# Tuning a minibinder against the ribonuclease P protein

The target is the protein component of ribonuclease P from Bacillota: MGQLVSLCKNHEFRRAYAKGKNYVSPVVVAYVIKNRCHSVRVGITTSKKIGNAVERNRARRVIREAFRELSAQVKPGYDVVFVARGRTPFVKSTEVRQHMIQQLKSAGILAGKRNI

The starting binder has 65 residues: QSNIEMELVIIEGLPESKAEAVAAKYRKIVAKRRGKSESQVEPDYVILYDDNGKPTVYIRLFIYN

Backbone model:
């Protein structure tokens, strides 16, 4: 059973933006905040200035692909919101993942193992 | 070390049609306050709508040092 939950409600995104810690990179911004769940919850969205709908969808896909391989290593009990930047649609998920690793480490939430 | 810092300006009730102009205004304000040229400050924004359709604009100002 998966322990990764997608954020879907606006107030969850607003809380992360307003009260979370932000971690900036050239290709993605991460917002991290503790939650009251025993799970990792993830939101992926784009800024309004990213290109057209095709580019925004590509950015979401690249971020999702980058995070999928890291999700098992993220400590439970945190909401993480990734917001694409203008370059995100034009870089590989492997480059995005490199920045995500640094962001999650800086947040102190990158662990070696998930609880089973 | 090429540092990218970010300042966040949160504006409740700002309609999407005004977000670009307000972001451009804050670009100038932040650039002047930090002693940077405007080209060193990149404006962007995210908009969220509540259940009643009221927008909140999250203006992000990326500062290149």
């Amino acid at each position: 059973m998966g322990q990764l939950v997608s954020l879907c409600k606006n107030h969850e995104f607003r809380r992360a933006y307003a009260k979370g810690k932000n971690y900036v990179s050239p290709v993605v911004v991460a917002y991290v905040i503790k939650n009251r769940c025993h799970s990792v919850r993830v939101g992926i969205t784009t800024s309004k200035k990213i290109g057209n709908a095709v580019e925004r969808n590509r950015a979401r896909r690249v971020i999702r692909e980058a995070f999928r391989e890291l999700s098992a290593q993220v400590k439970p009990g945190y909401d993480v919101v990734f917001v694409a930047r203008g370059r995100t649609p034009f870089v590989k998920s492997t480059e995005v993942r490199q920045h995500m690793i640094q962001q999650l480490k800086s947040a102190g939430i990158l662990a070696g193992k998930r609880n089973i | 070390q090429s540092n990218i810092e970010m300042e966040l300006v949160i504006i409740e009730g700002l309609p999407e049609s005004k977000a670009e102009a307000v972001a451009a205004k804050y670009r100038k304000i932040v650039a002047k306050r930090r002693g940077k040229s405007e080209s060193q400050v990149e404006p962007d924004y995210v908009i969220l709508y509540d259940d009643n359709g009221k927008p909140t604009v999250y203006i992000r100002l990326f500062i290149y040092n």

The site combines an exposed sheet surface on the target (N22, V24, V29, Y31, V83) with a helix carrying N10, F13, R14, Y17 and A18. Target loops add S47 and the positively charged K48, K49 and R85. The binder meets this surface mainly with three strands.

All structures and outcomes here are computed, and none rests on a binding measurement. Each design is made from, and compared with, the best one so far, which I call the template.

## 1. L48D

With L to D at position 48, engagement with the target likely fades. Binder L48, on the second strand, rests against target N10 and F13, whereas the aspartate variant cannot be placed reliably on the target. A short, charged side chain is probably a poor replacement for leucine beside an aromatic ring. The starting design remains the template.

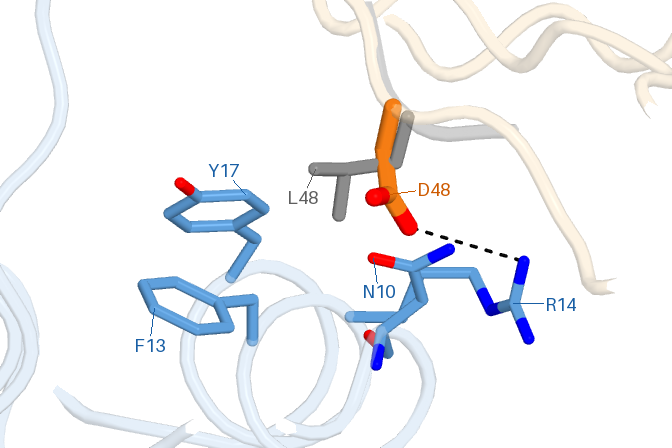
L48D is shown with the old side chain in gray, the new one in orange, and target N10, F13, R14 and Y17 in blue. Here and below, any dashes link polar atoms that lie close in one sampled model; the text counts only contacts that most of the models share.

## 2. S2E and Y58V

One would expect S to E at position 2, together with Y to V at position 58, to bind more tightly than the template. On the third strand, binder Y58 hydrogen-bonds to target R14 and lies against both R14 and Y17. Valine keeps only the Y17 contact, and binder I10 now reaches that ring too, while binder L48 leaves target N10.

A compact, strand-favoring valine may fit better against the target helix. Position 2 sits in a loop with no lasting contact either way, but its contribution cannot be separated out. Both substitutions carry forward.

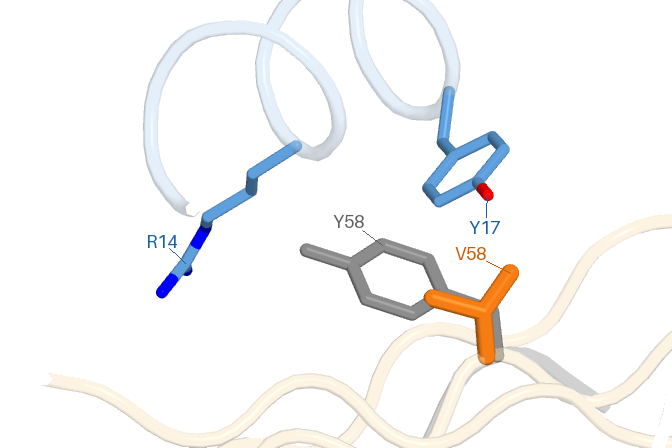
Y58V is shown beside target R14 and Y17.

## 3. E16K, Y45N and D50E

Here we have E to K at position 16, Y to N at position 45 and D to E at position 50. The predicted call is greatly reduced binding. In the template, E16 on the binder helix forms a salt bridge with target K48, and Y45 on the second strand lies against that lysine and pairs with its backbone. Binder D50 only grazes target N10.

The variant has no trustworthy bound arrangement to inspect. Charge repulsion and the loss of aromatic packing around target K48 are both plausible causes. The template stays.

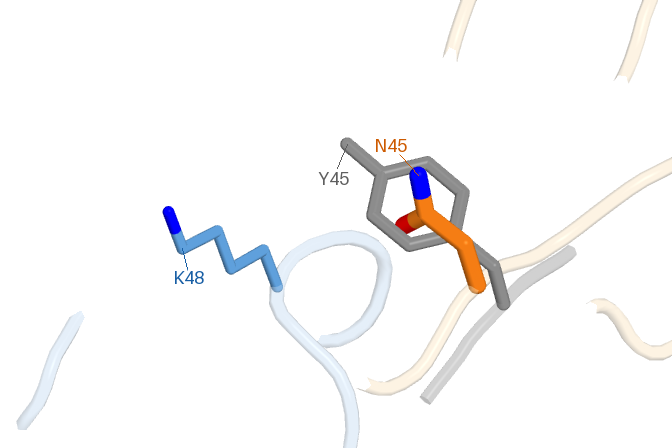
Y45N is shown next to target K48.

## 4. L8Q

If L to Q at position 8 is made, the binder is predicted to bind far better. On the first strand, leucine simply leans on target Y31. Glutamine preserves that contact while hydrogen-bonding to Y31 and to the backbone of target Y17. Nearby, binder R60 trades its bond to the backbone of target A84 for contacts with Y31, which binder M6 loses.

The likely lesson is that this hydrophobic-looking patch contains polar groups that an amide can satisfy and a leucine cannot. Q8 joins the template.

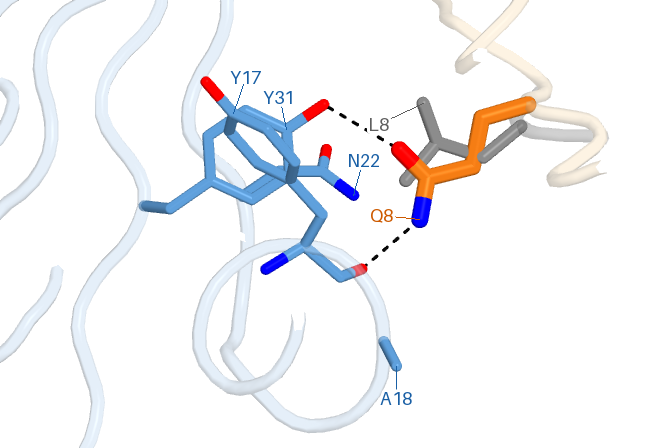
L8Q is shown among target Y17, A18, N22 and Y31.

## 5. I10V, E12D and Y64R

With I to V at position 10, E to D at position 12 and Y to R at position 64, engagement likely weakens. On the first strand, binder I10 covers target Y17 and A18, but valine merely brushes target R14. Binder D12 retains the salt bridge to R14. On the third strand, binder Y64 hydrogen-bonds to target R85, while arginine finds no stable partner.

Reduced packing and a positive charge near target R85 could each contribute. None of these substitutions is kept.

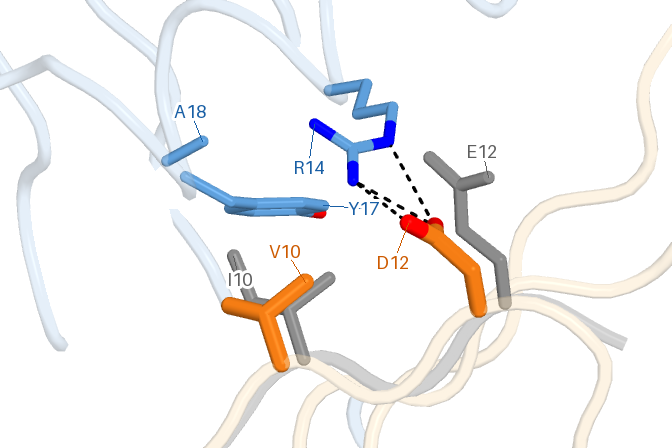
I10V and E12D are shown with target R14, Y17 and A18.

## 6. Q8F and Y49K

One would expect Q to F at position 8, plus Y to K at position 49, to bind much more weakly than the template. Phenylalanine settles against target Y17 and A18 but cannot supply glutamine's hydrogen bonds to target Y31 and the Y17 backbone. Binder position 49 only skims target N10 before and after.

This fits a preference for an amide at position 8, although the lysine may share the blame. The template is unchanged.

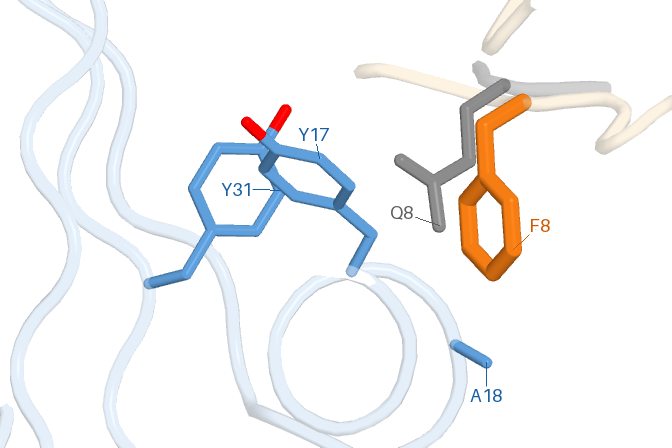
Q8F is shown with target Y17, A18 and Y31.

## 7. Q1S and P43A

For Q to S at position 1 and P to A at position 43, the predicted call is enhanced binding. The binder's first residue has no persistent contact in either form, and position 43, on the second strand, stays at the fringe of target K49. Elsewhere, binder E20 gains a salt bridge to K49 as binder D44 loses its bond to that residue's backbone, and binder M6 replaces R60 against target Y31.

Removing proline may relax the strand, but the contacts offer no clear explanation. Both substitutions carry forward.

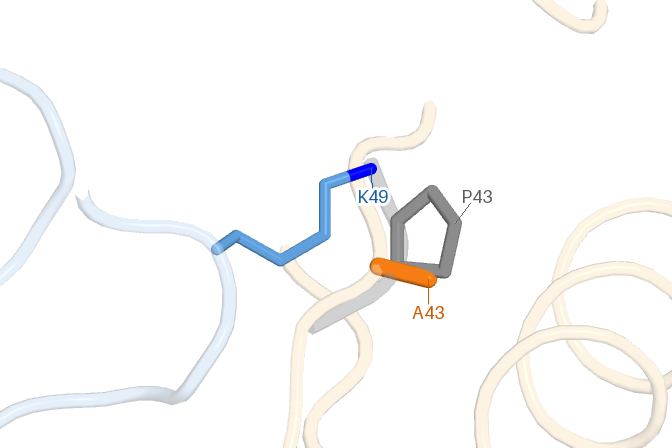
P43A is shown near target K49.

## 8. A19I

If A to I at position 19 is made, the binder is expected to bind about equally well. Neither side chain at this helix position engages the target, so the extra bulk presumably has little to act on. Binder Q8 loses its packing against target Y31 but keeps its hydrogen bonds. The template retains A19.

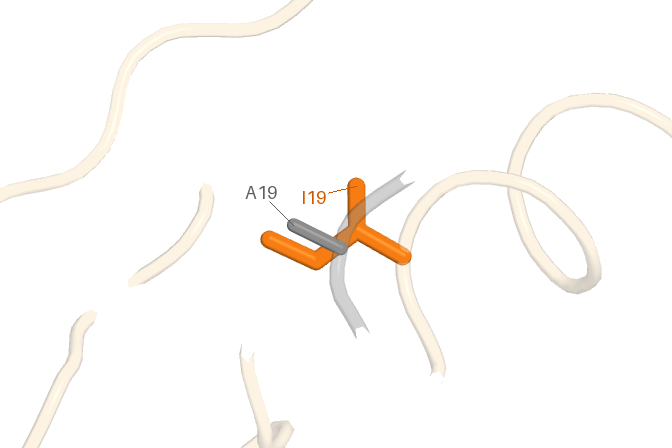
A19I is shown with no target residue close enough to draw.

## 9. I4L, E20Q and R60M

With I to L at position 4, E to Q at position 20 and R to M at position 60, engagement likely intensifies. On the first strand, L4 keeps isoleucine's contacts with target V24 and P26 and adds S25. Binder Q20 gives up the salt bridge to target K49, but binder E42 picks one up, and binder D44 bonds to the backbone of target K48 and K49.

On the third strand, M60 sits against target V83 as arginine did. An uncharged chain may suit that valine better, especially on such a basic target. No substitution is isolated here, and all three enter the template.

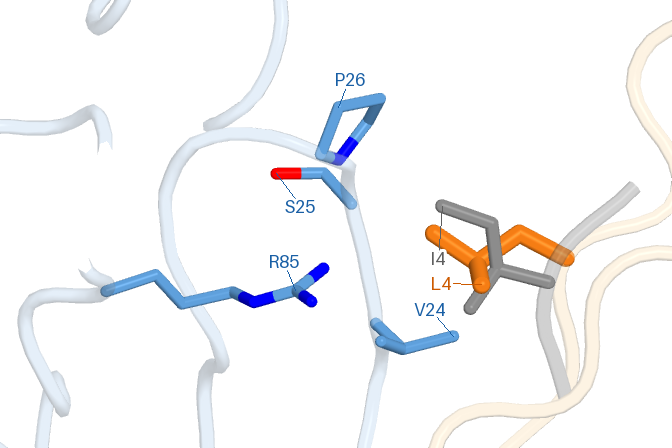
I4L is shown with target V24, S25, P26 and R85.

## 10. Y49L

One would expect Y to L at position 49 to bind about as tightly as the template. This second-strand residue hydrogen-bonds to target N10 through its own backbone, which probably explains why leucine serves as well. A new bond from binder T56 to target R14 brings no evident benefit. Y49 stays.

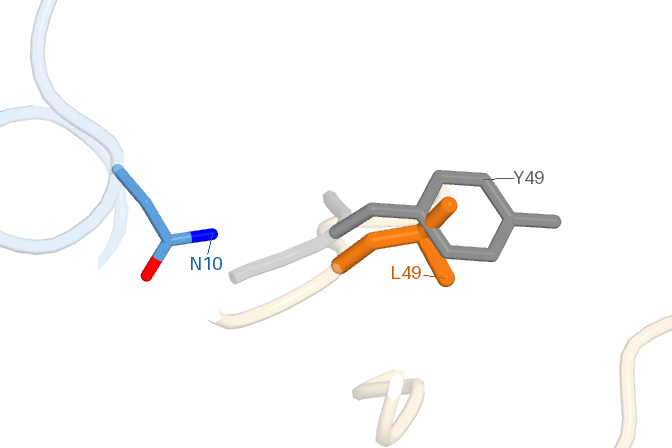
Y49L is shown beside target N10.

## 11. L4S, E12Q and F62L

Take L to S at position 4, E to Q at position 12 and F to L at position 62. The predicted call is sharply reduced binding. Serine holds on to target V24 but loses S25 and P26, and glutamine forfeits the salt bridge to target R14. Binder F62, on the third strand, spans target V24, V29 and R85, whereas leucine makes no consistent contact.

Hydrophobic coverage and charge pairing shrink together, so the cost cannot be assigned to one substitution. All are dropped.

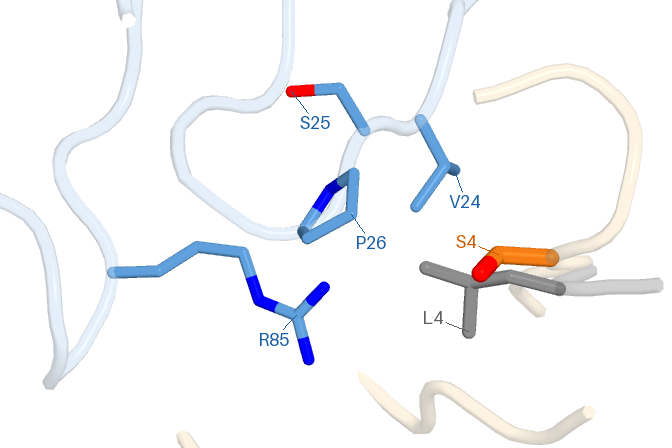
L4S is shown with target V24, S25, P26 and R85.

## 12. I47V

If I to V at position 47 is made, the binder is modelled to bind about equally well. Both of these beta-branched residues suit the second strand and lie against target K48, suggesting that isoleucine's extra carbon adds little. The template keeps I47.

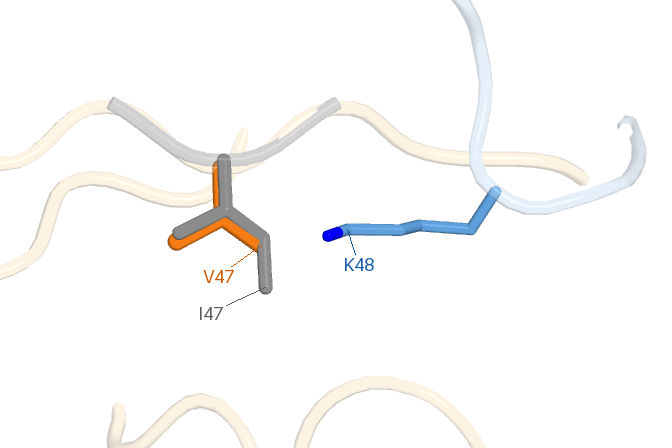
I47V is shown against target K48.

## 13. E5F, Q8M and V58K

With E to F at position 5, Q to M at position 8 and V to K at position 58, engagement likely falls steeply. In the template, E5 hardly reaches target V24, Q8 bonds to target Y31 and the Y17 backbone, and V58 rests on Y17.

The variant's placement is too uncertain to assign new contacts. Methionine cannot reproduce the amide's hydrogen bonds, and lysine brings a positive charge near target R14, so either could be costly. The template stands.

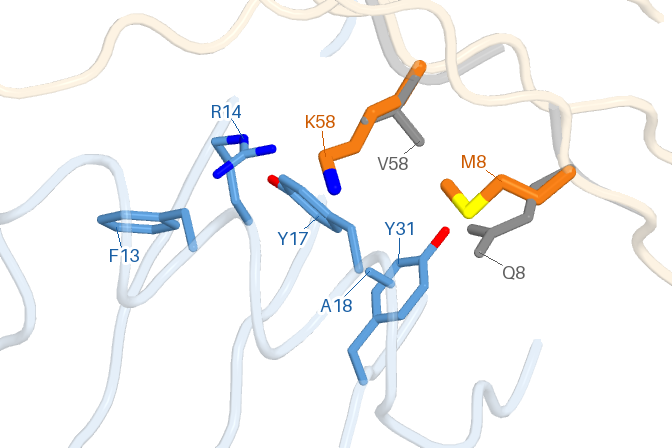
V58K and Q8M, with the variant laid onto the earlier design's pose, are shown near target F13, R14, Y17, A18 and Y31.

## 14. E42H, V46Y and L48Y

One would expect E to H at position 42, V to Y at position 46 and L to Y at position 48 to weaken binding greatly. All lie on the second strand. Histidine loses the salt bridges to target K49 and R85. Position 46 shifts from target Y17 and S47 to T45 and V83, while position 48 keeps target R14 and Y17 but loses F13.

Binder D44 also loses its hydrogen bonds to the target's S47 to K49 loop. The bulky tyrosines may displace the strand, compounding the loss of charge. Nothing carries forward.

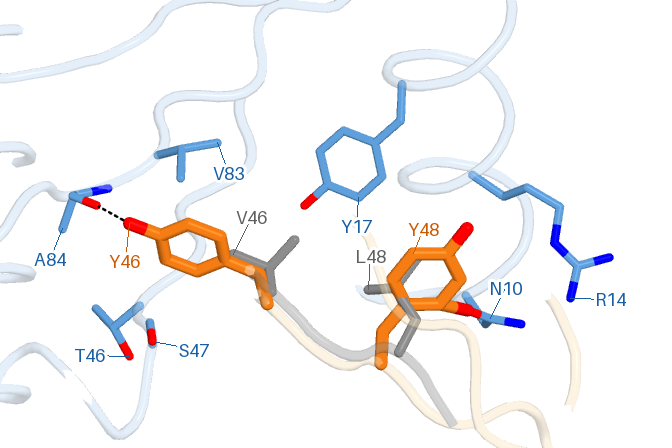
V46Y and L48Y are shown with target N10, R14, Y17, T46, S47, V83 and A84.

## 15. E12F and Y64F

For E to F at position 12 and Y to F at position 64, the predicted call is reduced binding. Binder F12 lies against target R14 in place of the salt bridge, and F64 lacks the hydroxyl to bond with target R85.

Other contacts shift, including a new backbone pairing between binder L4 and target V24, but these apparently do not make up for the lost polar interactions. The template is retained.

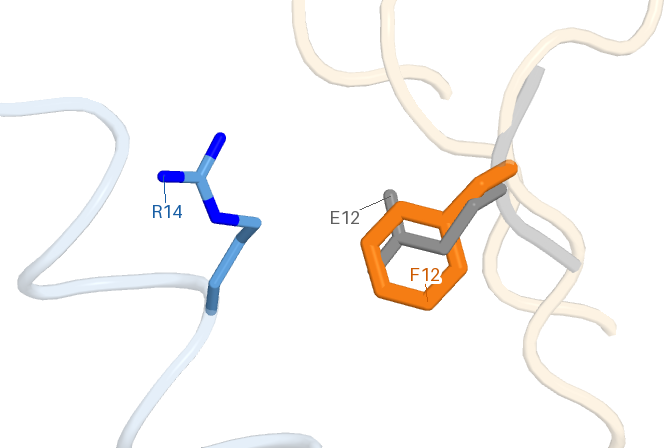
E12F is shown beside target R14.

## 16. F62E

If F to E at position 62 is made, the binder is predicted to bind far worse. Glutamate forms a salt bridge with target R85 but abandons the ring's contacts with target V24 and V29. Binder E42 loses its own bridge to R85, and binder L4 slips off target S25 and P26.

The design thus seems to sacrifice hydrophobic packing merely to exchange one salt bridge for another. F62 stays.

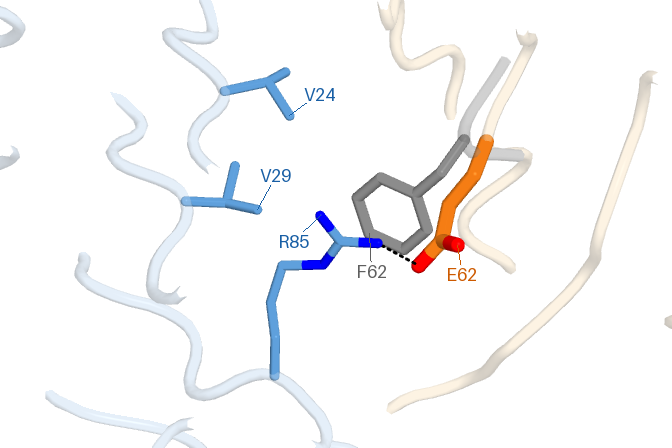
F62E is shown with target V24, V29 and R85.

## 17. I10K, E42G and F62V

With I to K at position 10, E to G at position 42 and F to V at position 62, engagement likely fades dramatically. Lysine loses isoleucine's hold on target Y17 and A18, glycine cannot form salt bridges with target K49 and R85, and valine reaches target V24 and R85 but misses V29.

Binder D44 gains a bridge to target R85 while losing its bonds to target S47 and the K48 backbone, and binder E12 parts from target R14. These losses probably add up. The substitutions are not kept.

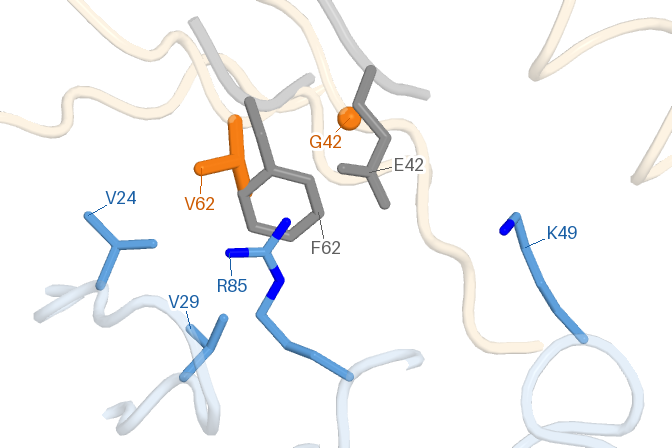
F62V and E42G are shown with target V24, V29, K49 and R85.

## The resulting binder

The best design overall is design 9: SENLEMEQVIIEGLPESKAQAVAAKYRKIVAKRRGKSESQVEADYVILYDDNGKPTVVIMLFIYN

It carries Q1S, S2E, I4L, L8Q, E20Q, P43A, Y58V and R60M. It is predicted to bind far better than the starting binder, and its interface is modelled with confidence.

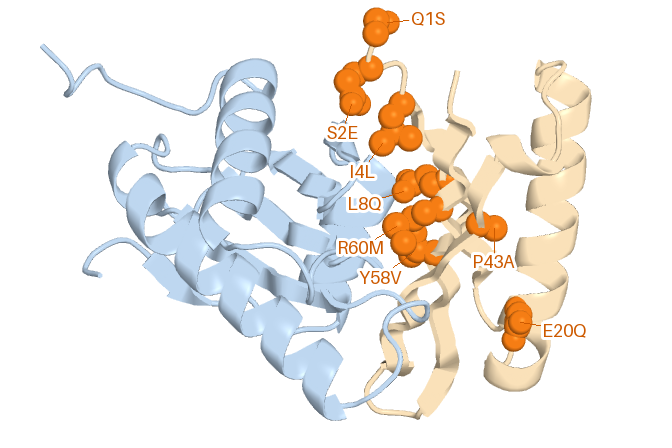
The whole final complex is shown with the target in pale blue, the binder in pale orange, and side chains that differ from the start as orange spheres.

## What this target wants

The predictions favor a largely hydrophobic sheet face with a well-placed amide. The clearest single-substitution evidence supports binder Q8 for hydrogen bonds to target Y31 and the Y17 backbone, F62 for covering target V24 and V29, and L48 beside target F13. Combined substitutions suggest, less firmly, leucine at binder position 4, isoleucine at 10, compact valines at 46 and 58, and methionine at 60.

Around that face, the predictions favor acidic and hydrogen-bonding partners for the target's basic residues. Binder E12 pairs with target R14, E16 with K48, E42 with K49 and R85, and Y64 with R85, while binder D44 and Y45 hold the target's S47 to K49 loop. Binder positions 19, 47 and 49 tolerate the hydrophobic replacements tried.

The predictions argue against acidic residues at binder positions 48 and 62. With less certainty about individual causes, they also disfavor greasy side chains at 8, smaller ones at 62, bulky rings at 46 and 48, and removing the acids that face target R14, K48, K49 and R85.